# Designing a minibinder against Sphingomonas glutathione S-transferase

The target is a glutathione S-transferase from Sphingomonas, possibly a single domain of the enzyme. Its binding site is a mostly helical surface, with leucines, valines and aromatic residues alongside charged side chains and the C-terminal tail.

Target sequence: MLDDAQVLTEGPAILQYLADLRPKYGLAPENGSLERVRLQEWLNFITAEIHAGSSPLFDKSLPTAVQETVKAKLFRRLDIVEARLADADYLMGKRFTVADVYLFTVLGWMRFFSIGLDRWPSLPGYMRRVAERPSVSAALAREQEIAPVAE

The starting binder has 75 residues and two helices: DDDDDDVEKFLEKIEKILEKRLKKLRKMIEKVRKKAKDDDDDDLNFILYILLLFYFGIPAILMAVRVVLYASADD

A model of the two together, with the target as the first chain:
């Protein structure tokens, strides 16, 4: 169920499915728990407000005023992320989850939009913290082996 | 356990499928980027935008597949 046409609209569902394939690694709270609902809130926030919210910025033909409006809204969403990560290591607190996998990936795009993460004091440290996890470090190394994206 | 081995094989298959699709998209993006730059064609610029949307839509899933595959390294 992982074809190109489905990725943008099913990201939160697919991420939870992947986490639940190996539940012993704790990449999502137990299904049916209140904590799982909190994970779903973050996944929906990331997909709707950051992933979809930033996508118009790929269109270089947008008028400057439209780009500024899109960025202003995106910045307010990133303020919410900053407020959470100022008080916690990860979106769910101490526990790394697929919400952090998603956020890490979409925050990695901000350089394509000329958005530096230093505006949000906790985000650079968060990105390093996620990247330094052995599983994420291995995933990033695998990505470099097969064909890094020129940026 | 046998079920965990099946999950690992499934995830490796999904990883390969996603890698192939990213490679194809990357090549198409580079071809369209060069032609859009040379021809300054609005239709090609729109196609580039659509390709970039699909290209950046896949990486979160691929990262999650790999994180699940490598999760034991976090122990």

Every structure and binding effect described here, however reasonable it looks, is computed and has not been measured. Each trial applies several edits to the working design, meaning the best binder so far, so an outcome belongs to the whole set. Edits always refer to binder residues.

## The target's termini and the surface around its F58

Trial 1 makes R21→E, L25→N and A71→P, and is strongly disfavored by the calculation. Binder R21 originally forms a salt bridge with target D4 and a hydrogen bond to the target L2 backbone, while binder A71 rests on target Y25 and binder L25 has no stable partner. Glutamate might repel target D4, but the variant cannot be placed reliably, so its contacts are unknown. The starting design stays.

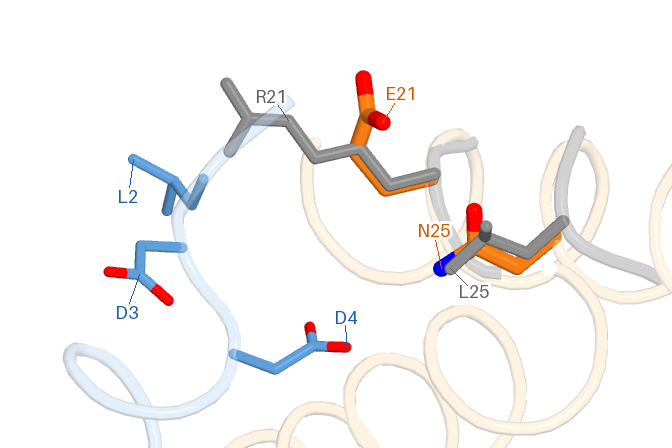
R21→E and L25→N are shown with target L2, D3 and D4, with old side chains gray, new ones orange and target residues blue. Throughout, dashed lines are the polar contacts of just the one model drawn; the description keeps to bonds found in a majority of the models.

In trial 2, N45→Q, L52→K and S72→M are expected to enhance affinity greatly. Like the leucine, K52 lies against target F58, but it also hydrogen-bonds to the backbones of target F58 and E151. Lysine plausibly suits this spot because it has a greasy stem and a polar tip. Q45 only grazes target S61, and M72 keeps the contact with target Y25. All three edits enter the working design.

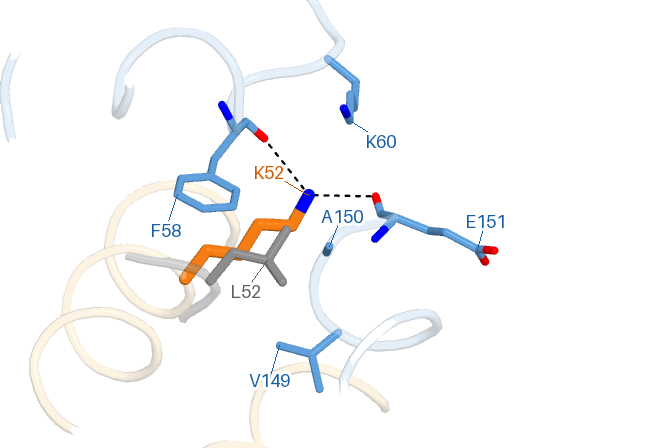
L52→K is shown with target F58, K60 and E151.

Trial 3 tries D3→E, Y55→R and F56→I, which the calculation strongly disfavors. Binder Y55 and F56 both lean on I146 and V149 in the target's tail. R55 hardly reaches target V149, and I56 contacts target H51, F58 and W109 but lets go of the tail. E3 keeps its backbone hydrogen bond to target R22, so the lost aromatic packing is the likelier cause.

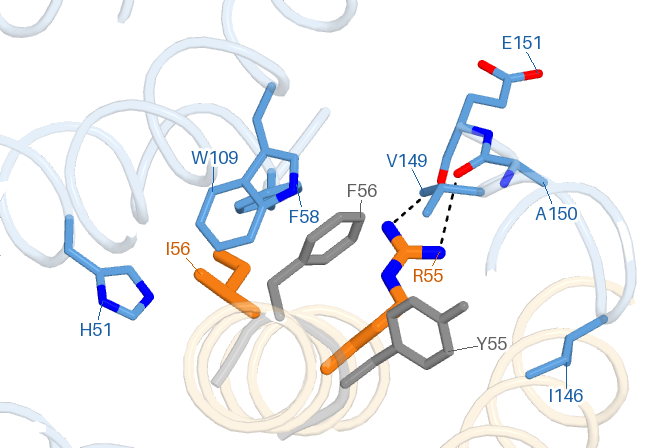
F56→I and Y55→R appear with target F58, W109, I146 and V149.

Y55→I, F56→H and A71→V, in trial 4, are expected to reduce affinity sharply. I55 has no lasting target contact. H56 keeps target F58 and W109 but loses the tail, suggesting that a smaller, more polar ring cannot stand in for phenylalanine. V71 sits on target Y25 as the alanine does.

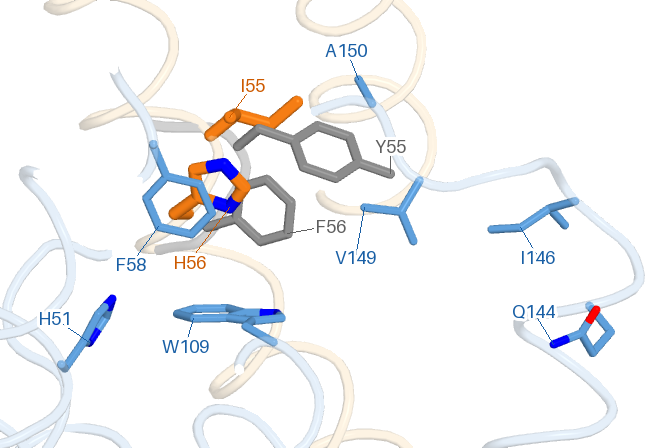
F56→H and Y55→I appear with target H51, F58, W109 and V149.

Trial 5 combines E15→R, R33→Y and Y55→W, and is heavily disfavored by the calculation. Binder E15's salt bridge with target R142 becomes a meeting of positive charges. Y33 touches target E151 but lacks the arginine's hydrogen bonds to the target P148 and V149 backbones. W55 does lie against target W109, P148 and V149, so the polar losses may outweigh whatever the larger ring offers.

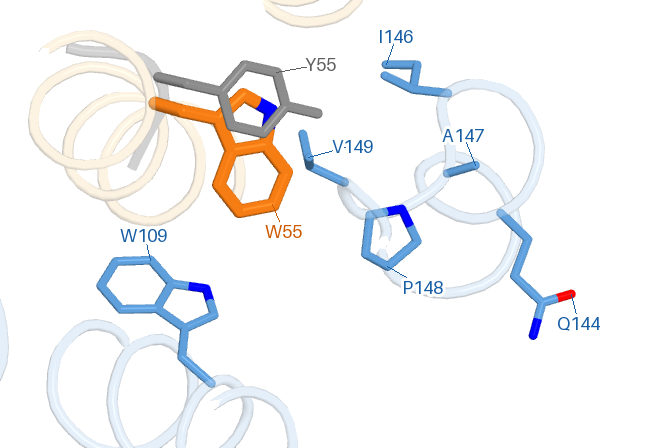
Y55→W is drawn with target W109, I146, P148 and V149.

With K52→E, F56→V and I61→F, trial 6 is expected to reduce affinity by a large margin. E52 loses the lysine's hydrogen bonds, as one would expect of a side chain that cannot donate them, and V56 no longer reaches the target's tail. F61 adds target L18 to its contact with target I14. The binder also shifts position, which makes the blame hard to assign.

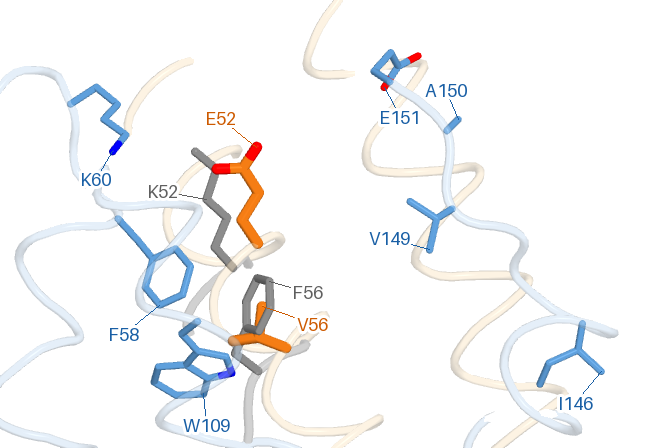
F56→V and K52→E are drawn with target F58, W109, V149 and E151.

Trial 7 brings R26→E, P59→R and V65→W, and the calculation disfavors it. E26 still touches target V149 but gives up hydrogen bonds to target Q144 and the target E145 backbone. R59 trades the proline's packing against target W109 for a salt bridge with target E143, while W65 stays on target L18. The new charge pair apparently does not cover the losses.

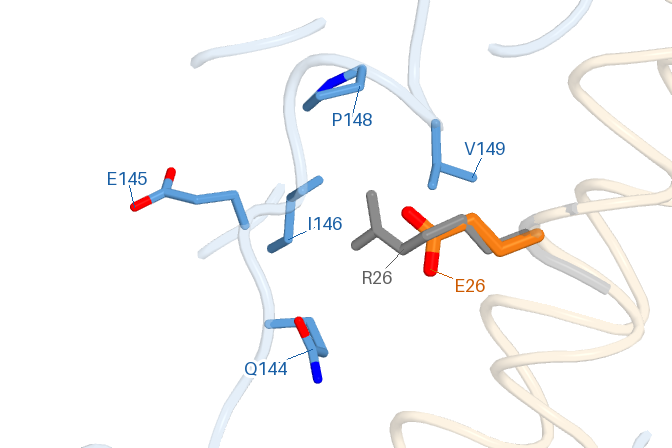
R26→E is shown with target Q144, E145 and V149.

Trial 8's edits, V7→A, I29→R and Y49→F, are expected to reduce affinity substantially. A7 keeps target L21 but loses target R22, and R29 loses a faint contact with target V149. F49 retains the tyrosine's contacts with target P56, F58 and D59. Binder R26 also releases target Q144 and V149, but these modest changes do not fully explain so large an effect.

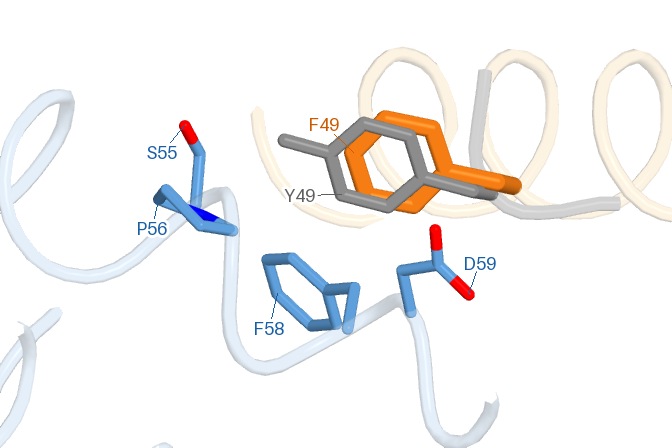
Y49→F is shown with target P56, F58 and D59.

In trial 9, E15→Q, L53→E and V65→A are disfavored by the calculation. Neutral Q15 cannot keep the salt bridge to target R142. E53 hydrogen-bonds to target S55, which the leucine simply touches, but brings a negative charge near target D4. A65 is almost out of reach of target L18. Any of the three could contribute.

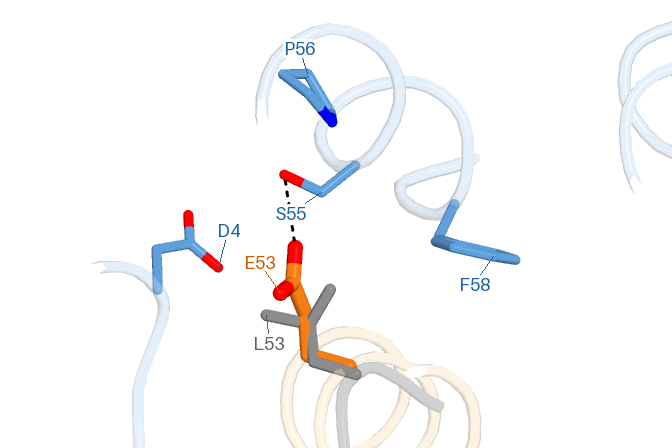
L53→E appears with target D4, S55 and F58.

## The target's hydrophobic helices and their rim

Trial 10 makes D4→L, F10→I and V68→I, and predicted affinity is essentially unchanged. L4 drops a salt bridge with target R22, and I10 only brushes target Y17 and L21, which the phenylalanine covers. Meanwhile I68 settles against target L18, R22, Y25 and L27, where valine makes light contact at most. Gains and losses may cancel, and the working design remains that of trial 2.

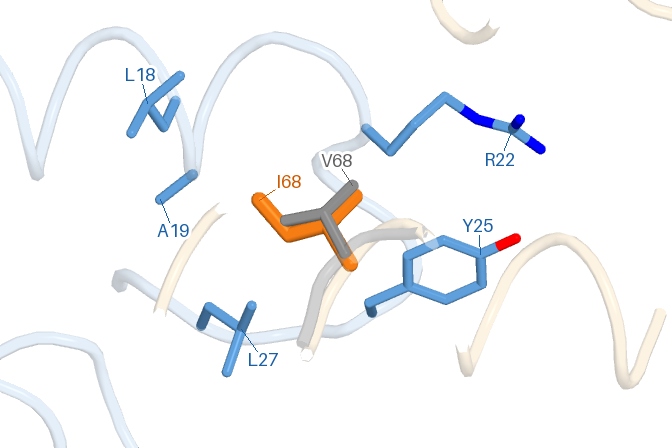
V68→I appears with target L18, R22, Y25 and L27.

K52→F, M63→I and Y70→H make up trial 11, which the calculation strongly disfavors. F52 keeps target F58 but loses the backbone hydrogen bonds, suggesting again that packing is only part of lysine's job. Binder M63 spans target V101, V136, A139 and L140, whereas the shorter, branched isoleucine reaches only V101. H70 holds target P134 and S135 but loses A138.

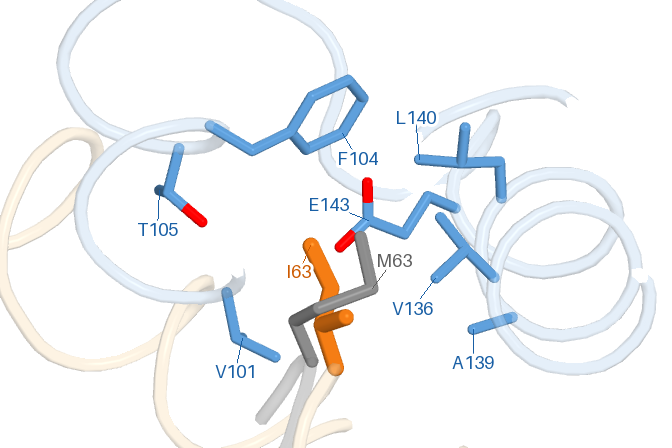
M63→I is drawn with target V101, V136, A139 and L140.

Trial 12 introduces V7→Q, Y49→E and A60→S, and is expected to reduce affinity greatly. Q7 swaps packing against target L21 and R22 for a hydrogen bond to the latter. E49 abandons the tyrosine's broad contact and puts an acid beside target D59. S60 still meets target Y102 and T105, so lost hydrophobic contact and charge repulsion are the more evident explanations.

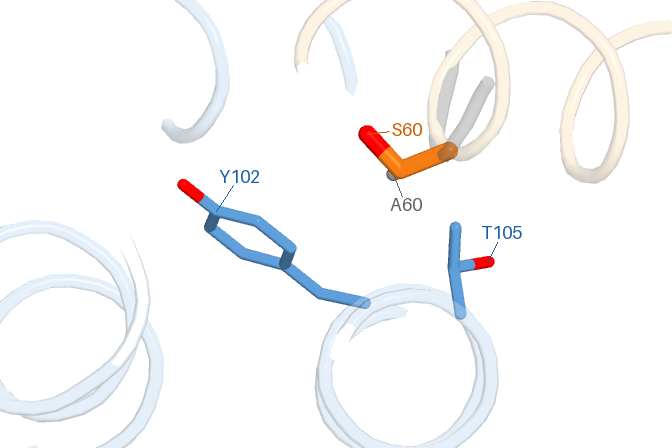
A60→S is drawn with target Y102 and T105.

In trial 13, G57→A, P59→H and A64→V are favored by the calculation. A57 rests on target V7 and L8, whereas glycine only grazes target H51. H59 keeps the proline's contact with target W109, adds target E143 and I146, and hydrogen-bonds to both W109 and E143. V64 firms up marginal contacts with target L15, L18 and V101. These edits seem to fill spare room, and replacing glycine and proline may also steady the binder's second helix. All three join the working design.

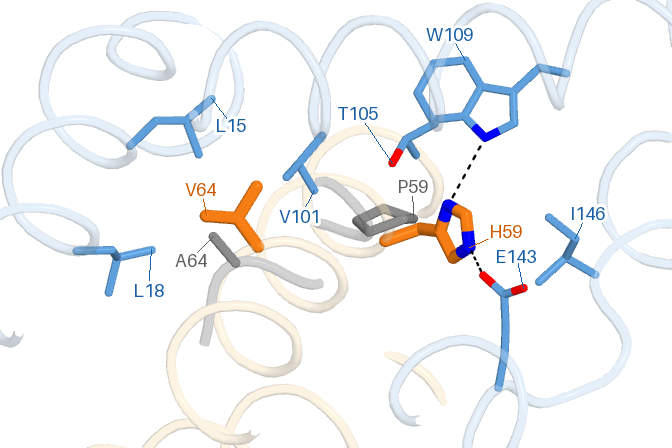
P59→H and A64→V are shown with target L15, L18, V101, W109 and E143.

## Along the binder's second helix and terminal loop

Trial 14 applies V32→T, L53→I and A71→L, which are expected to reduce affinity. Neither residue at position 32 has a steady target partner. I53 moves from target S55 to L8, and L71 adds target L27 and S135 to its contact with Y25. Elsewhere, binder R21 loses its hydrogen bond to target L2, and binder I29 leaves target V149. The contacts at the edited positions do not explain the decline.

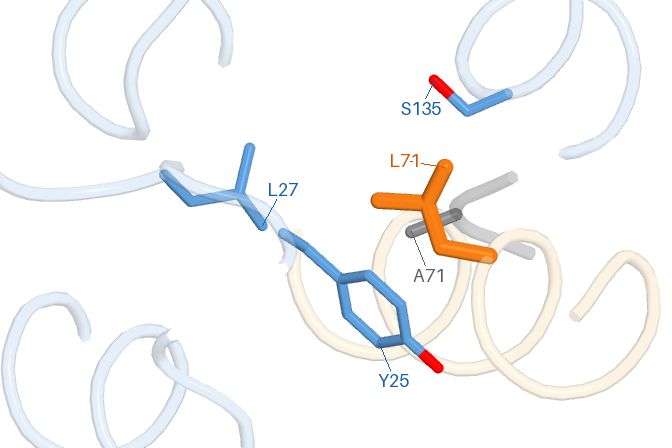
A71→L is shown with target Y25, L27 and S135.

For E19→Q, L48→V and L53→I, trial 15, the calculation shows no real preference. Q19 gives up a salt bridge with target R142, position 48 remains without a stable contact, and I53 touches target L8 as well as S55. That salt bridge therefore looks dispensable, and isoleucine at 53 seems tolerable in this company. The edits are not kept.

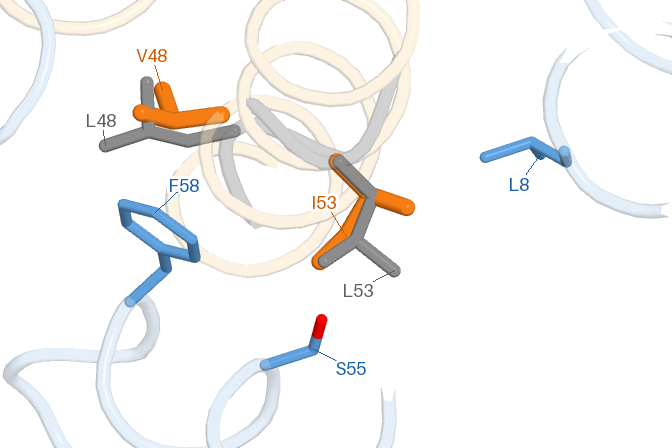
L53→I and L48→V appear with target L8, S55 and F58.

Trial 16 tests Y49→I, F54→H and R66→M, and is disfavored by the calculation. I49 loses target P56, and H54 merely skims target L8, where phenylalanine lies against both D4 and L8 of the target. M66 keeps target A139 and R142 while removing a like-charge pairing with the latter. Any relief is perhaps outweighed by the thinner packing and by binder R33's lost hydrogen bonds to the target's tail.

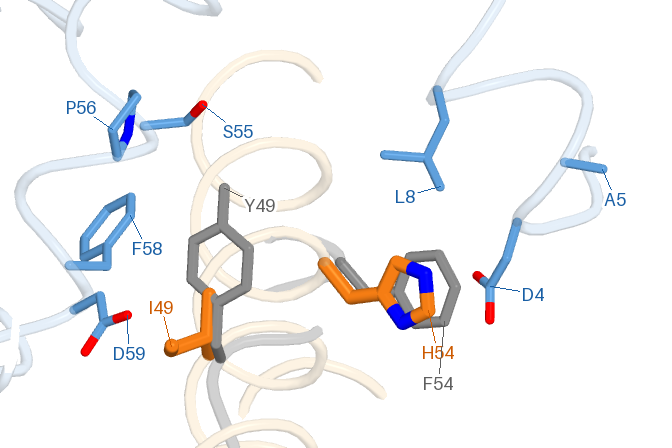
Y49→I and F54→H appear with target D4, L8, P56 and F58.

F56→L, I58→K and H59→Q, in trial 17, are expected to reduce affinity. L56 keeps target W109 but turns toward target H51, T105 and V106, leaving F58, F112 and the tail. K58 exchanges packing against target V7 for a salt bridge with target D4. Q59 preserves the hydrogen bonds to target W109 and E143, though not the contact with I146, so lost hydrophobic contact is the likelier cost.

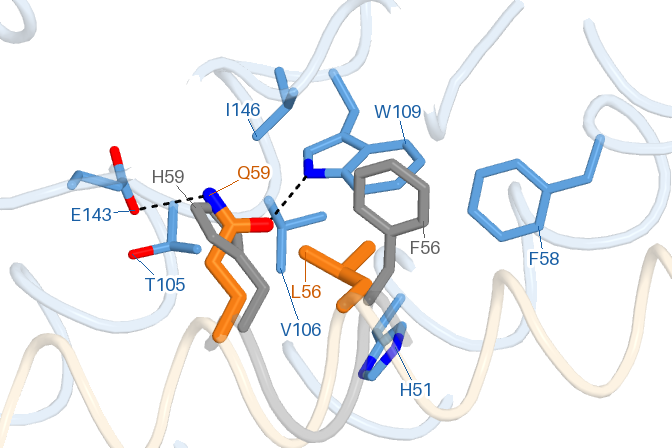
F56→L and H59→Q are drawn with target F58, T105, W109 and E143.

Trial 18 makes E19→D, Y70→F and A71→K, and is expected to leave affinity about the same. D19 replaces the salt bridge to target R142 with a hydrogen bond to target Q144. F70 loses the tyrosine's hydrogen bond to target R142 but keeps its packing, suggesting that the ring matters more than the hydroxyl. K71 gains target L27 and S135 but sits near positively charged target R133. The working design is unchanged.

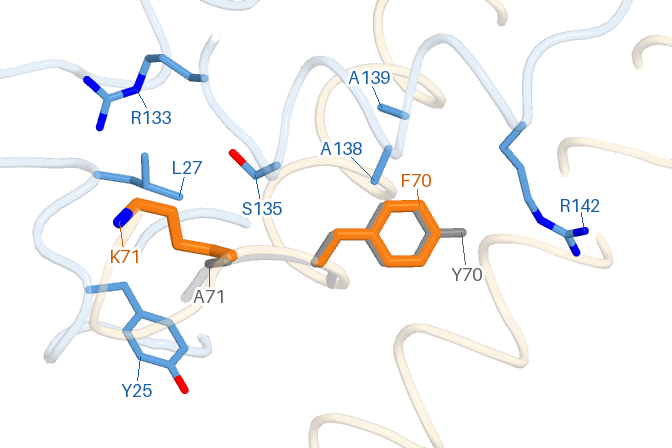
Y70→F and A71→K are drawn with target Y25, R133, S135 and R142.

## The interface as a whole

The best design comes from trial 13 and carries N45→Q, L52→K, G57→A, P59→H, A64→V and S72→M. The calculation strongly favors it over the start and predicts its interface with confidence.

Final sequence: DDDDDDVEKFLEKIEKILEKRLKKLRKMIEKVRKKAKDDDDDDLQFILYILKLFYFAIHAILMVVRVVLYAMADD

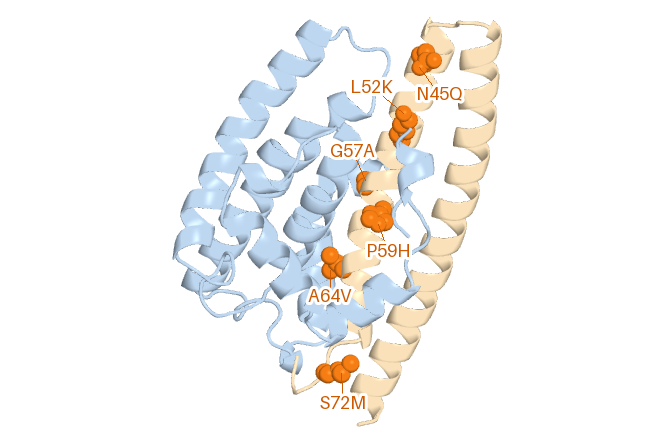
The final complex has the target in pale blue and the binder in pale orange, with side chains that differ from the start as orange spheres.

The predictions favor a largely hydrophobic second helix as the core of the interface, though no edit is tested alone. Binder F56 links target F58 and W109 to the target's tail, with aromatic Y49, F54 and Y55 nearby. Alanine at 57, methionine at 63 and valine at 64 suit the target's helices, and position 70 appears to accept either tyrosine or phenylalanine.

Among polar residues, the predictions favor those that pack and hydrogen-bond at once: lysine at 52 for the target backbone, and histidine at 59 for target W109 and E143. On the binder's first helix, they support keeping R26 and R33 against the target's tail and E15 opposite target R142, while binder E19 looks more negotiable.

The calculation disfavors sets of edits that shrink binder F56, remove the hydrogen-bond donors facing the tail, place acids beside target D4 or D59, or put a positive charge at binder position 15. A new salt bridge gained at the price of existing hydrophobic packing is also a trade these predictions do not favor.